How do you grip a protein surface where greasy side chains and polar groups lie side by side? That is the problem posed by fructose-like phosphotransferase enzyme IIB component 2, from Bacillota. Its site mixes hydrophobic residues on helices and loops with histidines, charged side chains and exposed backbone. A binder has to cover the nonpolar parts while offering the polar ones something in place of the water they lose.

The target sequence is: MNIIAVTSCATGIAHTYMAATAIKKACRKKGYTCKVEMQGALGIEHELCVKDIEEADMIIFANDVGVLKSQRFEGYEDKIKHTNPHKVVKDPNSIFE

The starting design, an 83-residue minibinder, is: GLNDVEMKFIDEFEPRQKVIFDDFKAQPRPISAATVKRFLRKTVRAGRELLKKYPEAKELARKIINIGMMALIELAAKIKAQN

The predicted pose of the binder on its target:
């Protein structure tokens, strides 16, 4: 499975990075490919391209604030699972439930 | 996943890191190496103070402090590139 995610946190850096790491680790454990974009105090890091979005089987929004450049995901709402950084960091496998 | 103590460590560290980050952004230009070092020390101190409150978060604290320090270094580099 091809998994992509966006992590975003209003307060800054650590939750965003820890959530991204947790998602990547959970995907690796299942043998899934995983690409994670981070939106935080340093701006957008590891930005997902159109091909990444088109090829994704699942899209995870782990966000506390609105996702920047959200128009990239229009038409893919049926693939989007919504969660937040705290839940992902505390229980990474919840992304698959 | 992280336990409740580790989650509290992160929750309390983030606002301290935000203050440090905002104060760093406000420093007079050009940003000197001494200023970068001073703010890296502020980040370490903030993490160490919280580790006294949450000693069970020792392994996580090391990671979180390193993330905070790397972010300051990256911000300093981005500020220099804009000039």
């Amino acid at each position: 499975m091809n998994i992509i995610a966006v992590t975003s946190c209003a307060t800054g850096i650590a939750h965003t990075y820890m959530a991204a790491t947790a998602i990547k680790k959970a995907c690796r454990k299942k043998g899934y490919t995983c690409k994670v974009e981070m939106q935080g105090a340093l701006g957008i890091e590891h930005e997902l391209c159109v091909k990444d979005i088109e090829e994704a089987d699942m899209i995870i929004f782990a966000n506390d604030v609105g996702v920047l450049k959200s128009q990239r995901f229009e038409g893919y709402e049926d693939k989007i699972k919504h969660t937040n950084p705290h839940k992902v960091v505390k229980d990474p496998n919840s992304i698959f439930e | 996943g992280l336990n409740d103590v580790e989650m509290k460590f992160i929750d309390e560290f983030e606002p301290r890191q935000k203050v440090i980050f905002d104060d760093f952004k406000a420093q007079p230009r050009p940003i000197s190496a001494a200023t970068v070092k001073r703010f890296l020390r502020k980040t370490v101190r903030a993490g160490r103070e919280l580790l006294k409150k949450y000693p069970e978060a020792k392994e996580l604290a090391r990671k979180i402090i390193n993330i905070g320090m790397m972010a300051l270094i990256e911000l300093a580099a981005k500020i220099k590139a804009q000039n």

The binder meets the target mainly through its first and third helices. Each trial makes a change to the running best and is judged against it. Nothing here was measured at the bench: structures and effects on binding alike are a model's predictions.

Trial 1 changes the binder by Asp11Gln, which is predicted to be very harmful. Asp11, in helix 1, hydrogen-bonds to the target's His15 and His86. With glutamine there, the binder cannot be placed reliably on the target, so there are no new contacts to read. A short, charged carboxylate probably bridges these histidines in a way that a longer, neutral amide cannot. The starting design stays.

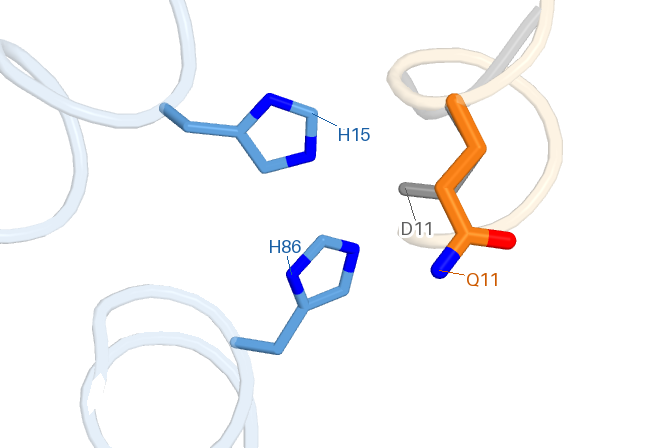
Asp11Gln, laid onto the earlier design's pose, with the old side chain in gray, the new one in orange and target residues His15 and His86 in blue. Each close-up shows one of several predicted models, with close polar atoms joined by dashes; the text counts only contacts that most of the models share.

Trial 2, Leu2Val, is computed to be neutral. This binder loop residue rests against the target's Val89 and shares a backbone-to-backbone hydrogen bond with it. Valine preserves both interactions, while binder Glu14 adds a contact with target Thr11. A bond between backbones needs no particular side chain, which may explain the tolerance. Leu2 is retained.

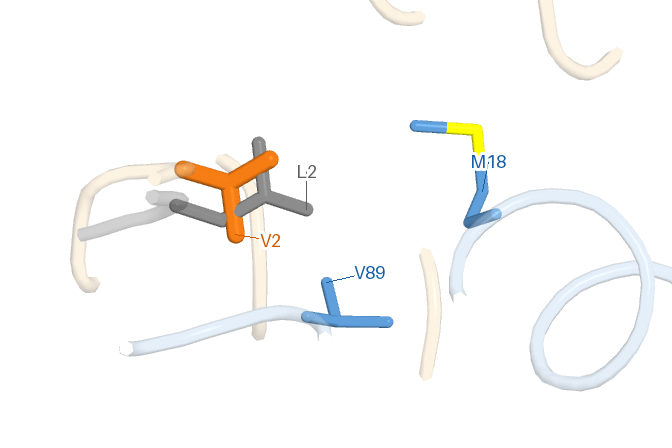
Leu2Val, shown with the target's Met18 and Val89.

In trial 3, Ile10Leu is predicted to be helpful. Isoleucine at this helix 1 position touches the target's His15; leucine reaches Ala14 as well, and binder Glu14 gains a hydrogen bond to the backbone of target Gly12. The two side chains are the same size, but leucine branches one carbon farther out, a shape that seems to fit this target helix better. The variant becomes the running best.

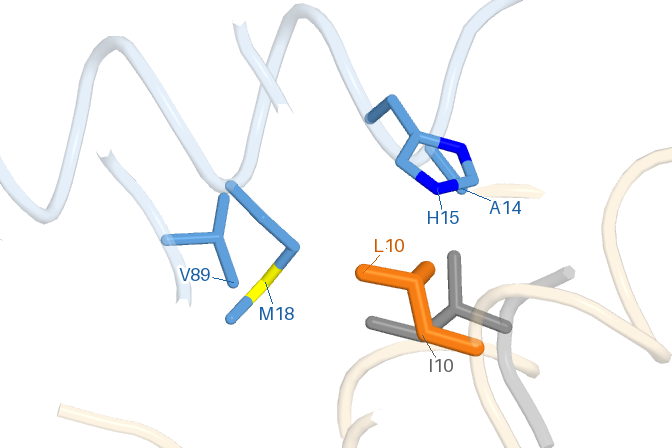
Ile10Leu beside target residues Ala14, His15, Met18 and Val89.

Trial 4 makes the same swap in helix 3, Ile64Leu, and it is computed to be favorable. Ile64 lies against the target's Ala14 and Met18, whereas leucine keeps only Met18. Binder Glu14 also loses its hydrogen bond to the backbone of target Ala14. These contacts do not explain the gain, though leucine's greater preference for helices could contribute. Leu64 is carried forward with Leu10.

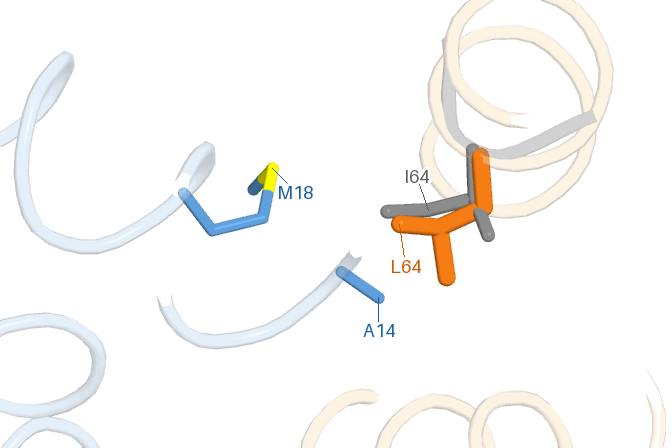
Ile64Leu with the target's Ala14 and Met18.

Leu10Ser, in trial 5, is predicted to be severely harmful. Serine trades leucine's packing against target Ala14 and His15 for a hydrogen bond to His15, and the binder's Leu2 and Leu60 both lose touch with target Met18. A small hydroxyl group appears to be poor compensation for the lost nonpolar cover, and the change is dropped.

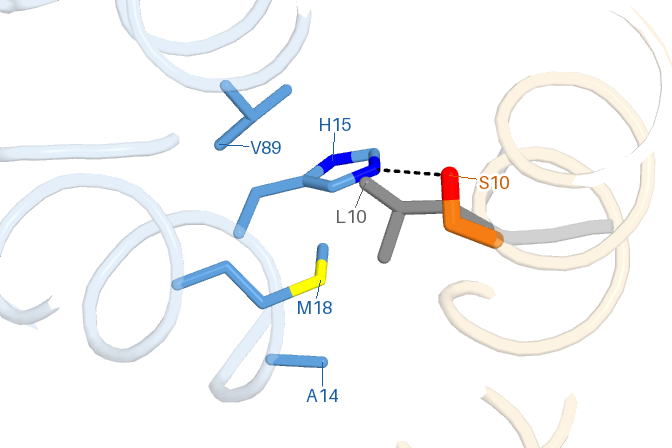
Leu10Ser among the target's Ala14, His15, Met18 and Val89.

Trial 6 brings Met7Val, which is predicted to be harmless but no improvement. From helix 1, methionine spans the target's His86, Val89 and Lys90; the shorter valine reaches only Lys90. Binder Leu2 loses target Met18, and binder Asp11 and Glu14 lose hydrogen bonds to target His86 and the His15 backbone, respectively. Binder Leu10, however, spreads onto target Met18 and Val89, perhaps making up the difference. The running best keeps Met7.

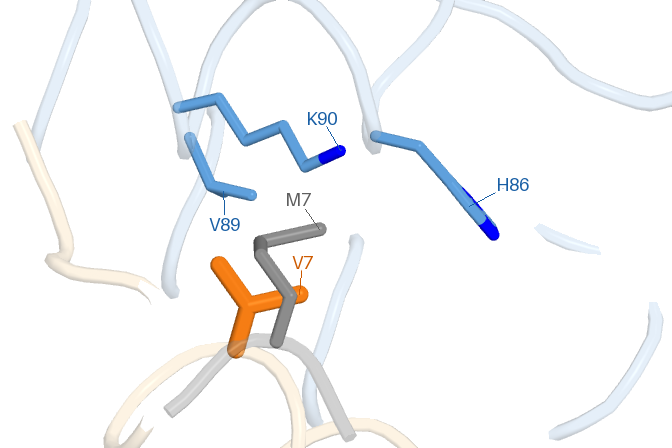
Met7Val next to target residues His86, Val89 and Lys90.

For trial 7, Phe21Tyr, the computed effect is unfavorable. Either ring, projecting from helix 1, lies against the target's Ile13, Ala41 and Leu42. With tyrosine, though, binder Leu2 comes away from target Met18 and binder Gln17 from target Ile13. The added hydroxyl may be awkward beside a hydrophobic patch where it finds no hydrogen-bond partner on the target. Tyrosine is not adopted.

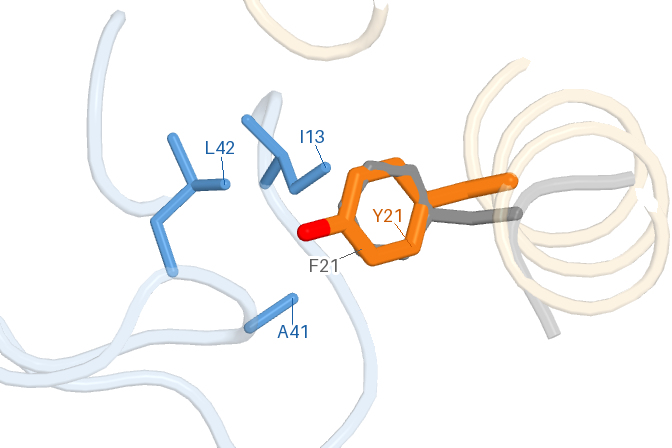
Phe21Tyr with the target's Ile13, Ala41 and Leu42.

Trial 8 reverses a charge in helix 3 with Glu74Lys, a change predicted to be helpful. Like glutamate, lysine leans on the target's Leu42, but it also forms a salt bridge with target Glu45. Elsewhere, binder Ile67 picks up target Met18. Lysine plausibly suits both sides of this loop's chemistry, offering a hydrocarbon stem to the leucine and a positive tip to the acid. Lys74 joins the running best.

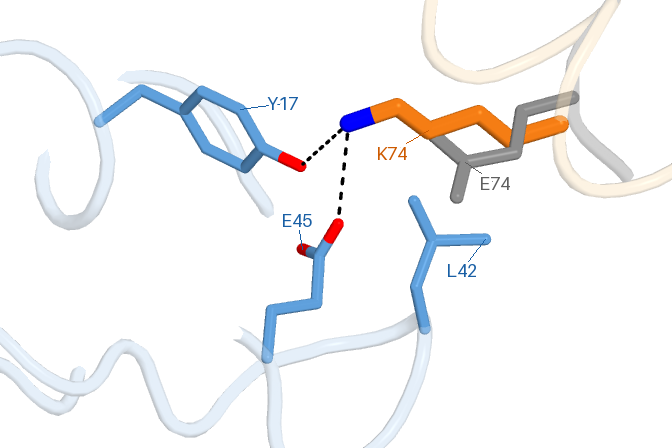
Glu74Lys alongside target residues Tyr17, Leu42 and Glu45.

In trial 9, Leu10Gln is computed to be unfavorable. Glutamine both touches and hydrogen-bonds to the target's His15, but gives up leucine's contact with target Ala14. Its longer stem preserves some packing, which may be why the penalty is milder than serine's. Leucine stays.

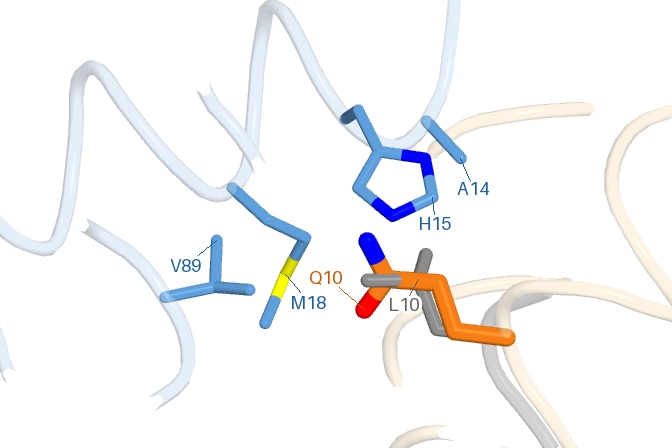
Leu10Gln, shown with target Ala14, His15, Met18 and Val89.

Trial 10, Lys25Arg, is predicted to make little difference. Lys25 in helix 1 has no lasting contact with the target, while arginine reaches the backbone of target Ala41 with a hydrogen bond. That bond may only just repay the cost of pinning a flexible side chain and displacing water. The change is not kept.

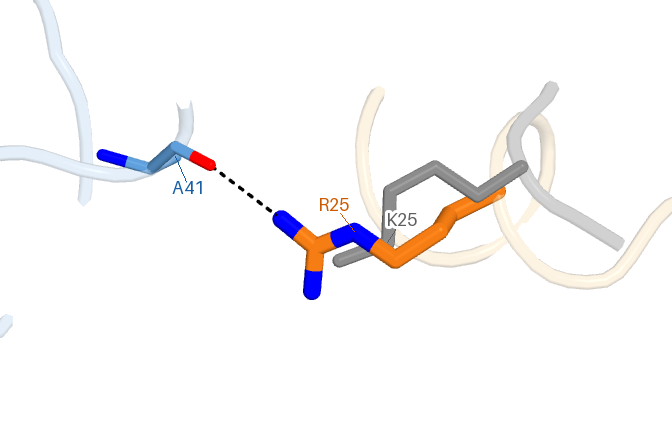
Lys25Arg and the target's Ala41.

Lys74Asn is predicted to be harmful in trial 11. The short, neutral asparagine loses the salt bridge to target Glu45 and only grazes target Leu42. This fits the idea that the position benefits from reach and positive charge, although the change removes both at once and cannot separate them. Lys74 remains.

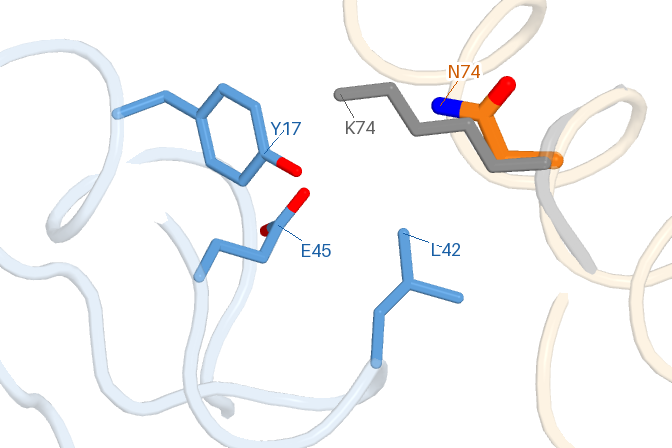
Lys74Asn with target residues Tyr17, Leu42 and Glu45.

Trial 12 trims a helix 3 side chain with Lys63Ala, and the computed result is neutral. Neither lysine nor alanine makes a persistent contact with the target, and both sit comfortably in helices, so there is probably little to lose or gain. The running best is unchanged.

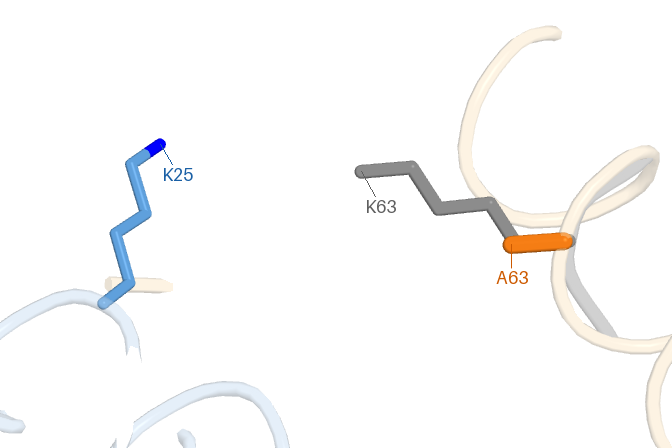
The binder's Lys63Ala, shown with the target's Lys25.

In trial 13, Leu10Ala is computed to be strongly unfavorable. Alanine touches target Met18 in place of Ala14 and His15. Binder Leu60 and Ile67 both lose their contact with that methionine, and binder Glu14 loses its hydrogen bond to the backbone of target His15. Leucine's bulk seems to help seat both binder helices, a job too large for a methyl group. Alanine is discarded.

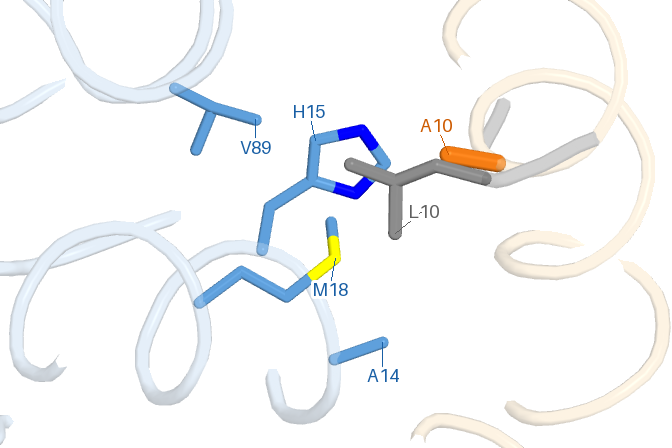
Leu10Ala beside the target's Ala14, His15, Met18 and Val89.

Trial 14, Leu75His, is predicted to be harmless, with no gain either. Leu75 in helix 3 rests on target Leu42, which histidine merely brushes. That contact apparently contributes little, perhaps because binder Lys74 also covers the same target residue. The running best keeps Leu75.

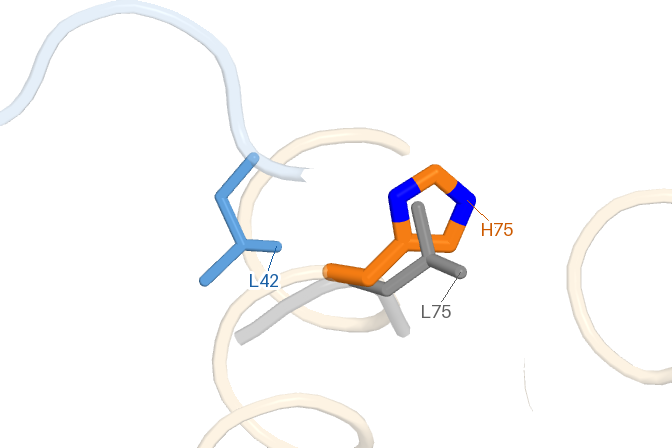
Leu75His next to the target's Leu42.

With trial 15 comes Phe21Met, which is computed to be favorable. Phenylalanine touches target Ile13, Ala41 and Leu42, but methionine makes only glancing contact with Leu42. Over in helix 3, binder Met70 gains a contact with target Tyr17. The local contacts do not account for the result; possibly a flexible chain in place of a rigid ring lets the rest of the binder settle better. Met21 enters the running best.

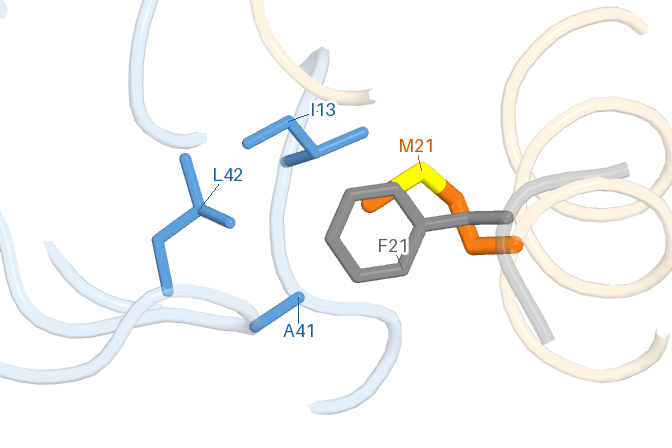
Phe21Met with target residues Ile13, Ala41 and Leu42.

Trial 16, Leu10Tyr, is predicted to be very harmful. Tyrosine keeps leucine's contacts with target Ala14 and His15, adds Met18 and Val89, and hydrogen-bonds to His15, while binder Met21 gains target Ile13. But binder Asp11 loses its own hydrogen bond to that histidine, and binder Leu2 and Met7 lose target Met18 and Val89, respectively. The large ring seems to win its contacts by displacing its neighbors, and it is not kept.

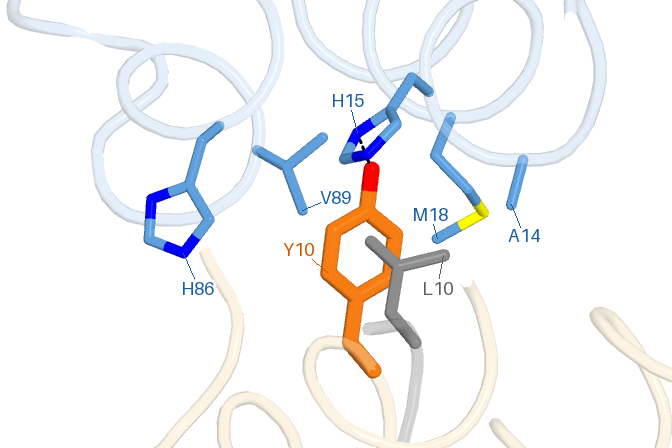
Leu10Tyr among target residues Ala14, His15, Met18, His86 and Val89.

Trial 17 repeats Leu10Ala, now with Met21 present, and the computed effect is again strongly unfavorable. Alanine once more exchanges target Ala14 and His15 for Met18. Binder Leu64 picks up the vacated Ala14, but binder Met7, Ile67 and Met70 lose target Lys90, Met18 and Tyr17, respectively. The surrounding losses differ in part from those in trial 13, which suggests that the missing bulk is the common cause. Leu10 stays.

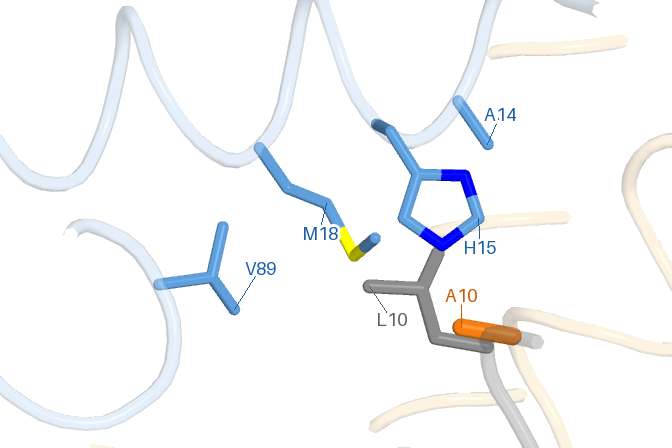
Leu10Ala with the target's Ala14, His15, Met18 and Val89.

The best design overall comes from trial 15 and carries Ile10Leu/Phe21Met/Ile64Leu/Glu74Lys. Together these changes are predicted to be strongly favorable relative to the start, and the interface is modelled with confidence.

Its sequence is: GLNDVEMKFLDEFEPRQKVIMDDFKAQPRPISAATVKRFLRKTVRAGRELLKKYPEAKELARKLINIGMMALIKLAAKIKAQN

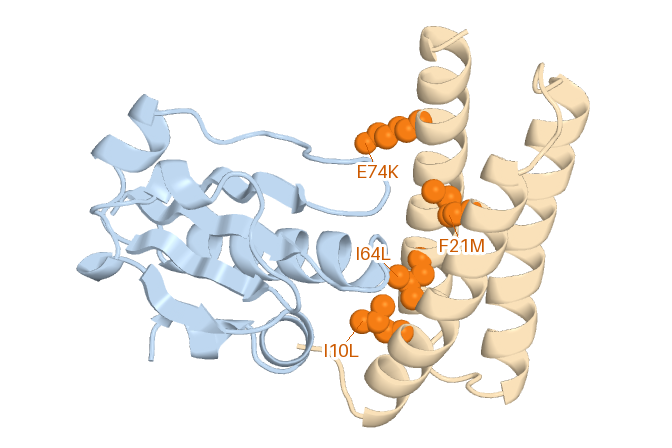
The whole final complex, with the target in pale blue, the binder in pale orange and the side chains that differ from the start as orange spheres.

So what does this target want from a binder? Around the target's His15, the predictions favor acidic side chains next to a well-fitted hydrophobic one. Binder Asp11 bridges target His15 and His86, and binder Glu14, itself never varied, hydrogen-bonds to the target backbone from Ile13 to His15. At binder position 10, leucine does best of the residues tried, covering target Ala14 and His15.

Farther out, the favored design lays nonpolar side chains over the target's Tyr17 and Met18, using binder Leu2, Leu60, Leu64, Ile67 and Met70, with leucine preferred to isoleucine at 64. By the target loop bearing Leu42 and Glu45, the predictions favor a long, positive lysine at binder position 74 and a flexible methionine at 21. Binder Asp4 pairs with target Lys90 and binder Lys78 bonds to the backbone of target Leu42, though neither was tested. Binder positions 2, 7, 25, 63 and 75 each tolerate the one alternative tried.

In the binder, the predictions argue against glutamine at 11, against small, polar or bulky aromatic residues at 10, against rings at 21, especially tyrosine, and against an acidic or short neutral residue at 74. They also caution against judging a change by its added contacts alone, since what a side chain does to its neighbors can matter as much as what it touches.